# Fitting a nanobody to an arsenate reductase

The surface this nanobody covers is a patch of helices, loops and strands, where exposed hydrophobic side chains sit among mostly acidic neighbors. It belongs to a glutaredoxin-dependent arsenate reductase from Bacteroidota.

Target sequence: MIRVYHNPRCTKSREALAYLDEKGLEYEVVEYMKEPLTPMDLESVLEALDMSAEDLIRTNESVWKDDFKGKELDEDELILAMIEHPKLMQRPIVLNAGKAVVARPAEEIEKVL

Starting nanobody: QLQLVESGGGLVQAGGSLRLSCTASGRTDAMGWFRQGPGKEREFVALINLEKDKTYYADSVKGRFTISRDNAKNTLYLQMNSLKSEDTAVYYCAASEEDYISKYTNTYWGKGTRVTVSS

Here is the predicted structure of the unmutated complex.
Amino acid sequence: MIRVYHNPRCTKSREALAYLDEKGLEYEVVEYMKEPLTPMDLESVLEALDMSAEDLIRTNESVWKDDFKGKELDEDELILAMIEHPKLMQRPIVLNAGKAVVARPAEEIEKVL
Amino acid sequence: QLQLVESGGGLVQAGGSLRLSCTASGRTDAMGWFRQGPGKEREFVALINLEKDKTYYADSVKGRFTISRDNAKNTLYLQMNSLKSEDTAVYYCAASEEDYISKYTNTYWGKGTRVTVSS
């Protein structure tokens, strides 16, 4: 089952769903802004992405600049930052069969099909 | 079916302590505590990966709460010290037969135990 980590307010996130719809693929949607991930969820996602937490953080967000920029944070601390502040997490993320991509652009989804 | 039974909730004054317990009816590879305060979404409090012996704490409780497990009794504990009014919530035990807790896969939940912290 394809899983999409989705923010409805994000154009790229909506485009990922449209891409899957056009292909007639079934998927489940995770609205992580409403139901934050656990640290264990995010660790699993990062492993599937083959990314560090640092690679997934949206550093242009005000909360990053205000609360985190300039601090030396380890992997676990960066994971907790994204859990406590879900808008820090890059999106959309499409996971399938133990592999994941950041679907920017939506065509990246092909890599996990 | 895995069953979880929580206990230890109650009324306590700010600055006080409580210890929550959760007994699992079967094998678990991950367990943890979540809470839901008045008008808030359910949030993780503390988690433990029993295979890796790794613990995770929400920033709001780090240094004040300690998660631990008694393997002989198959019981998870949450020691809550230096309690604040904002810790008032229903606390839920969670467990998985896999070595992680996810809201999107087979995770078992207890019925919850209420903690009220008065000022």

On the target, T38, P39 and M40 form the center of the patch, where a loop enters a helix. The binder meets them with framework residues and its third binding loop, CDR3. Numbering runs sequentially along each chain and follows no antibody scheme. Every structure and outcome here is predicted, and nothing is measured.

Each trial alters the best design so far, called the reference, and is compared with it.

## Trial 1: E98D

The E98D variant's predicted grip on the target is looser than before. Binder E98, in CDR3, has no steady target contact, yet shortening it by one carbon leaves no reliably placed complex. The contacts do not explain why.

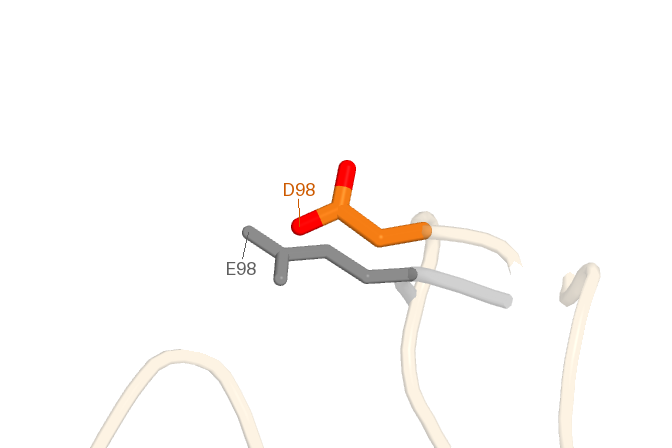
E98D, with no target residue near enough to draw; close-ups show the old side chain in gray, the new one in orange and target residues in blue. These views use one predicted model apiece and draw its polar contacts as dashes; the discussion ignores those that don't recur across predictions.

## Trial 2: Y100V

As for Y100V, the nanobody is predicted to bind better. This CDR3 position rests against target M40 before and after, so a compact, branched side chain may fit the methionine better than a large ring. Nearby, binder Y104 trades packing on target D41 for E35, and binder K103 loses its hydrogen bond to the backbone of target P36. Y100V joins the reference.

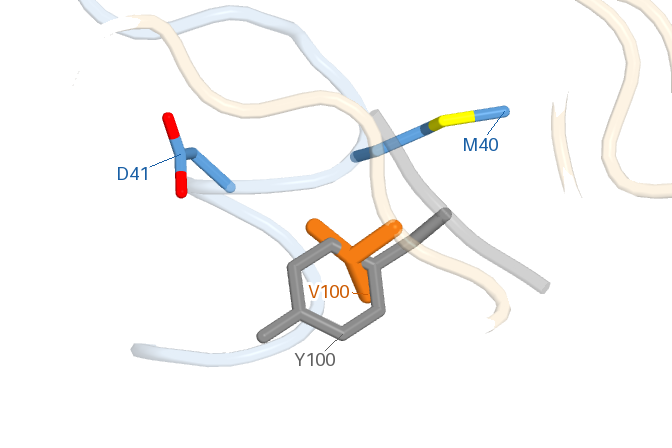
Y100V beside target M40 and D41.

## Trial 3: L47Q/V100I/K103N

The computed effect of L47Q/V100I/K103N is strongly unfavorable, and no convincing pose emerges. In the reference, framework L47 lies against target T38, P39 and M40, binder V100 meets M40, and binder K103 only grazes target E35 and P36. A polar glutamine on that largely hydrophobic center could be costly, but the three changes cannot be separated.

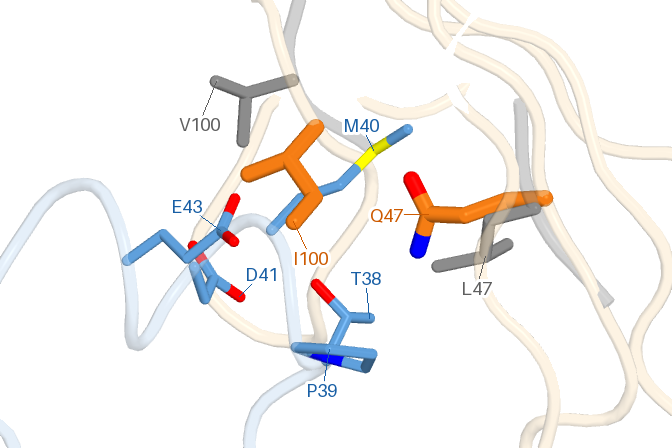
L47Q and V100I laid onto the reference pose, with target T38, P39 and M40.

## Trial 4: Y56G

Y56G likely makes a far poorer binder than the reference. Binder Y56, in the CDR2 region, covers target P39, M40 and E43 and hydrogen bonds to E43. Glycine can supply neither the ring nor the hydroxyl, which probably explains why the binder can no longer be placed with confidence.

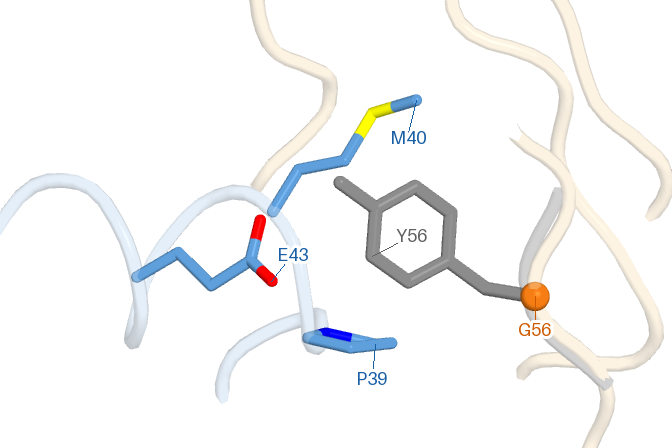
Y56G laid onto the reference pose, with target P39, M40 and E43.

## Trial 5: V100Y/I101L/T105E

The predicted outcome of V100Y/I101L/T105E is a large loss of binding, with no dependable pose. In the reference, binder V100 and I101 both touch target M40, I101 makes a backbone hydrogen bond to target T38, and binder T105 brushes target R3. Restoring tyrosine reverses the change from trial 2, though the other two changes may also contribute.

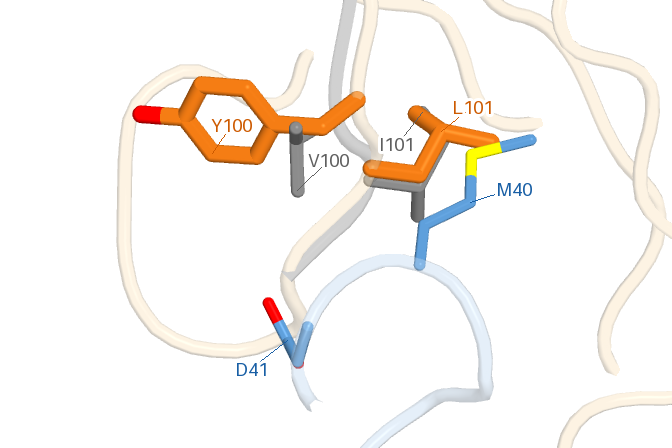
V100Y and I101L near target M40 and D41.

## Trial 6: K52E/Y56V/Y104S

The K52E/Y56V/Y104S variant's modelled grip is far looser, and its placement is uncertain. Binder K52 forms a salt bridge with target E47 in the reference, so a glutamate there could repel. Two binder rings also go: Y56 from the center of the patch, and Y104, which lies on target V30, E35 and L37 and hydrogen bonds to the E35 backbone. Any of these losses could matter.

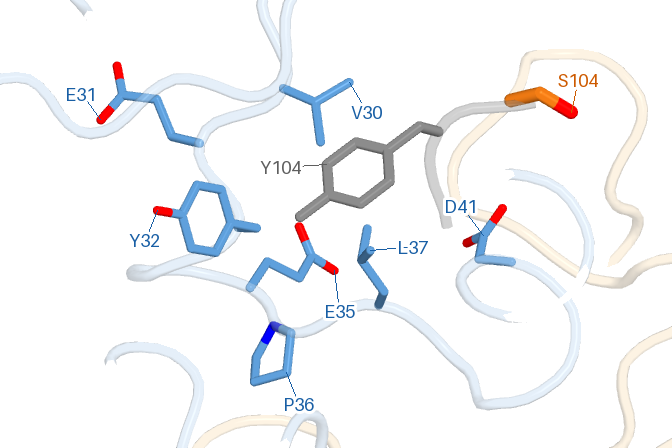
Y104S laid onto the reference pose, near target V30, E35 and L37.

## Trial 7: V100A

With V100A, the nanobody is expected to bind worse. Alanine still reaches target M40, but binder Y104 loses its contacts with target E35 and L37 and picks up R3, while binder D59 comes close to the like-charged target E84. Alanine may be too small to support the loop as valine does.

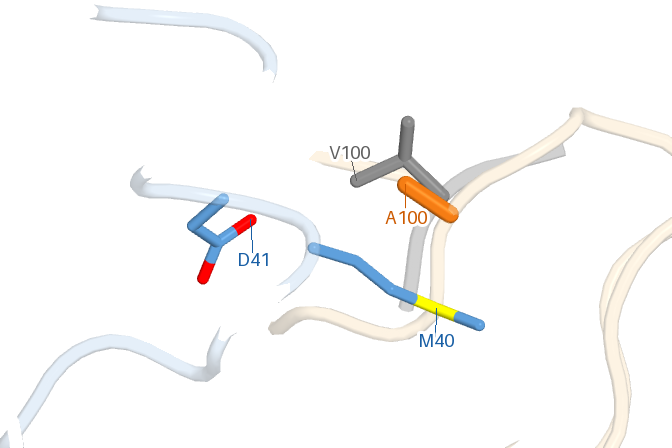
V100A beside target M40 and D41.

## Trial 8: A30M/Y56V/I101H

The predicted effect of A30M/Y56V/I101H is neutral for binding, although the pose is different. Binder M30 touches target P39 and M40, where alanine meets only M40, and neither V56 nor H101 keeps a steady target contact. A tie in another pose says little about whether the original pose could spare Y56 or I101. The reference stays.

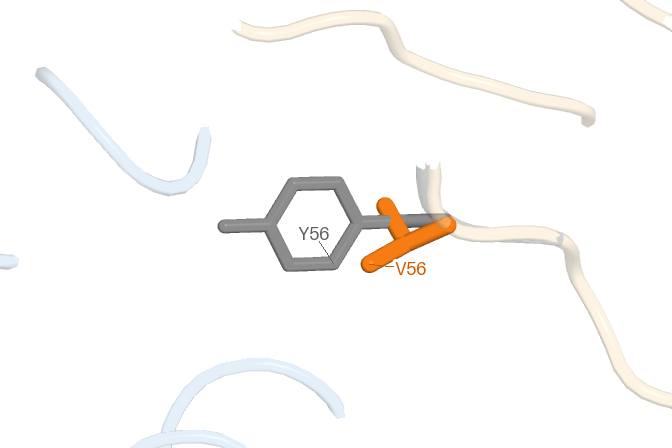
Y56V, with the old binder laid onto the new pose and no target residue near enough to draw.

## Trial 9: Y104W

Y104W leaves predicted binding on par with the reference. Tryptophan keeps target V30 but swaps E35 and L37 for the strand residues R3 and E28, giving up the hydrogen bond to the E35 backbone. Elsewhere, binder S102 loses its hydrogen bond to target D41, binder F44 leaves target I83, and binder D59 meets target E84. Gains and losses may roughly cancel, and the change is not kept.

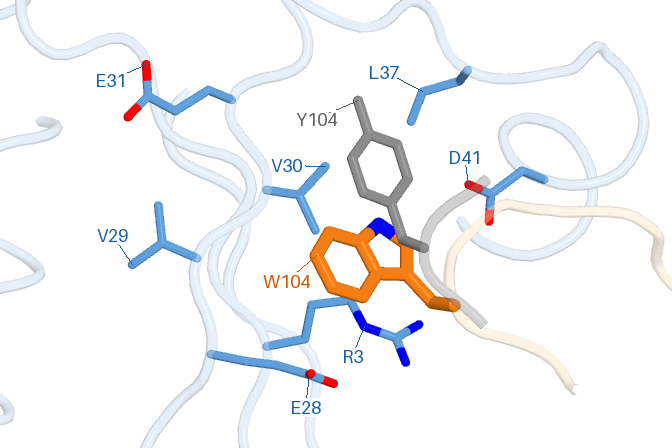
Y104W among target R3, E28, V30 and L37.

## Trial 10: K103L

The outcome of K103L is a predicted gain in binding. The CDR3 lysine only skims target E35 and P36, whereas leucine settles against E35. Even a glutamate offers nonpolar carbons, and packing there may be worth more than a positive charge that forms no salt bridge. The reference now carries Y100V/K103L.

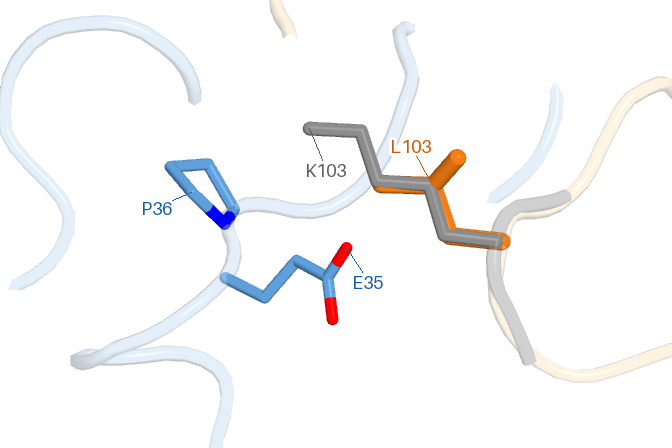
K103L beside target E35 and P36.

## Trial 11: I101L

The I101L variant's computed grip is no tighter or looser than before. Leucine keeps both the contact with target M40 and the backbone hydrogen bond to target T38, as one might expect from a similarly sized hydrophobic residue. The reference retains isoleucine.

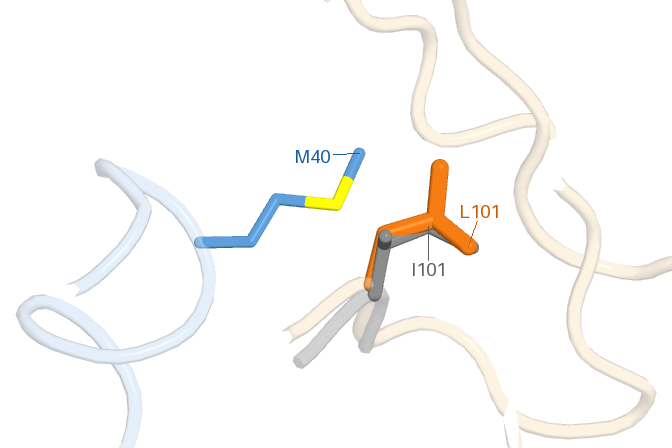
I101L against target M40.

## Trial 12: K54N/Y56R/Y104V

As for K54N/Y56R/Y104V, predicted binding ends up far worse, with no trustworthy pose. Binder K54 forms salt bridges with target E43 and D76 in the reference, which neutral asparagine cannot do. The aromatic surfaces of binder Y56 and Y104 disappear too, so no single change can take the blame.

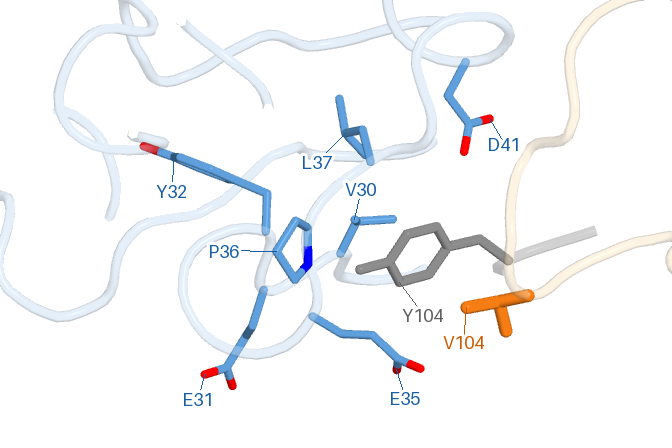
Y104V laid onto the reference pose, near target V30, E35 and L37.

## Trial 13: T105E

The modelled effect of T105E is strongly unfavorable for binding. Where threonine hardly reaches target R3, glutamate forms a salt bridge, but it also sits near the negative target E28. Binder V100 loses target M40, and the backbone hydrogen bonds linking binder I101 and Y104 to target T38 and E35 vanish. In this setting, the new pairing may pull CDR3 out of place.

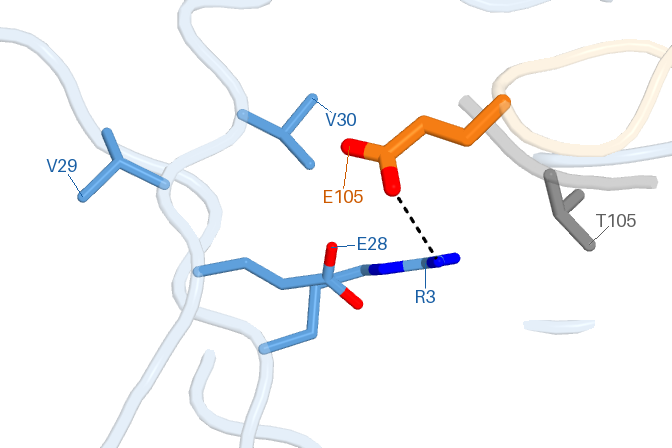
T105E near target R3, E28 and V30.

## Trial 14: V100F

V100F is predicted to make a poorer binder than the reference. Phenylalanine still touches target M40, so the contacts alone do not explain the drop. Taken with tyrosine and alanine, it suggests that this position prefers a medium-sized side chain.

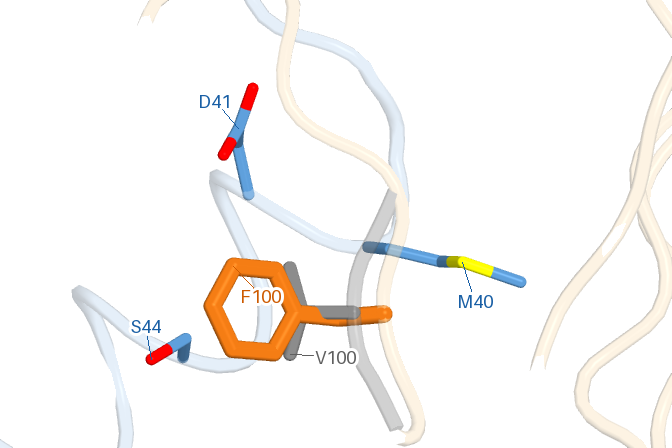
V100F beside target M40, D41 and S44.

## Trial 15: D99G/I101L/T105E

The computed outcome of D99G/I101L/T105E is a gain in binding, and all three changes enter the reference. Binder position 99 only brushes target M40 before and after, and L101 keeps isoleucine's contacts with target T38 and M40. Binder E105 again pairs with target R3 near E28, this time without the losses of trial 13.

Alone, I101L is neutral and T105E is strongly unfavorable. Glycine may give the loop freedom to reach R3, or removing aspartate may offset the added negative charge. D99G is not tested alone, however, so the credit belongs to the combination.

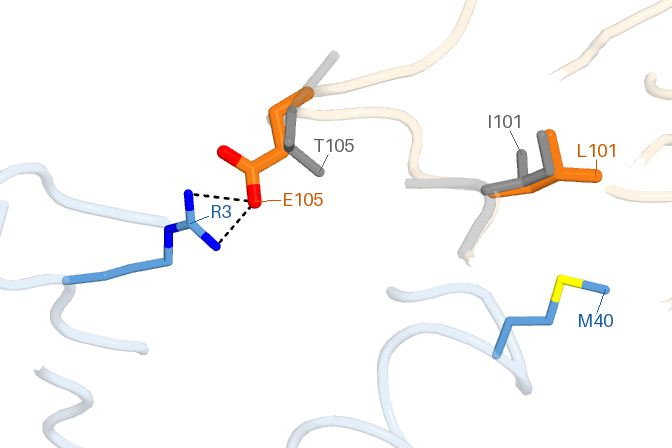
I101L and T105E with target M40 and R3.

## Trial 16: L101R

The L101R variant's predicted grip is far looser than before. Arginine gives up target T38 and M40 for a salt bridge with target E47. The pose shifts, with binder Y56 no longer packing against target M40 and E43, and binder V100 also leaving M40. The new charge pair seems a poor trade for that central packing, and leucine stays.

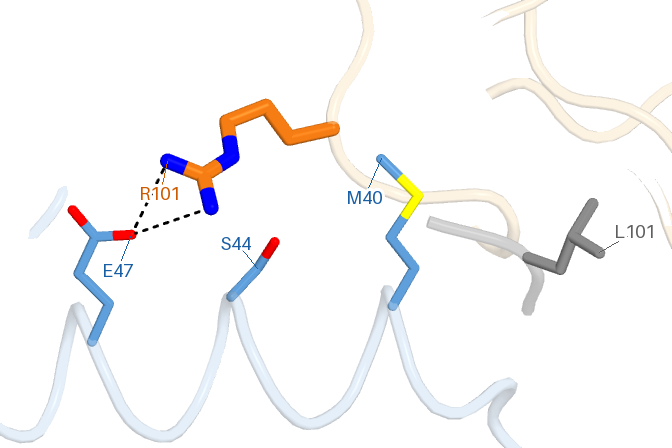
L101R, with the old binder laid onto the new pose, near target M40, S44 and E47.

## What this target wants from a binder

The best design comes from trial 15 and carries D99G/Y100V/I101L/K103L/T105E. It is predicted to bind far better than the starting nanobody, with moderate confidence in its modelled interface.

Final nanobody: QLQLVESGGGLVQAGGSLRLSCTASGRTDAMGWFRQGPGKEREFVALINLEKDKTYYADSVKGRFTISRDNAKNTLYLQMNSLKSEDTAVYYCAASEEGVLSLYENTYWGKGTRVTVSS

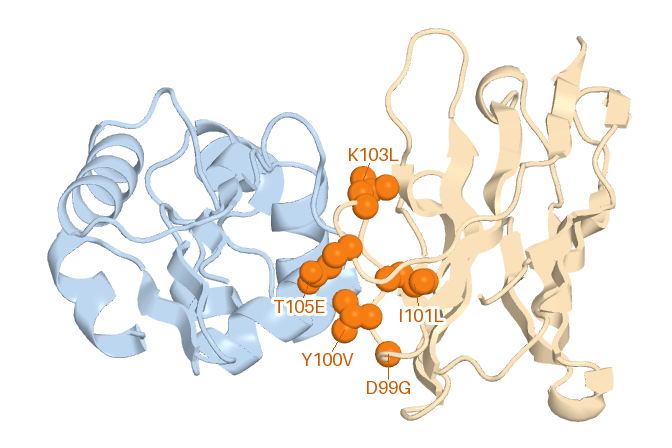
The final complex, with the target in pale blue, the binder in pale orange and side chains that differ from the start as orange spheres.

The predictions favor a hydrophobic cover over target P39 and M40, built from binder A30, L47, Y56, V100 and L101, with F44 extending it to target L80 and I83. Valine does better at binder position 100 than alanine, phenylalanine or tyrosine. Position 101 accepts isoleucine or leucine, and in this pose position 56 does best as tyrosine.

Around that center, the favored design pairs binder K54 with target E43 and D76, and binder S102 with target D41. Leucine is preferred to lysine at binder position 103, while tyrosine or tryptophan at 104 serves against target V30.

The predictions argue against stripping away those aromatic side chains, shortening binder E98 or placing arginine at 101. They also caution against valuing a salt bridge in isolation: glutamate at binder position 105 is favored only alongside D99G/I101L, where the contacts with target T38 and M40 survive.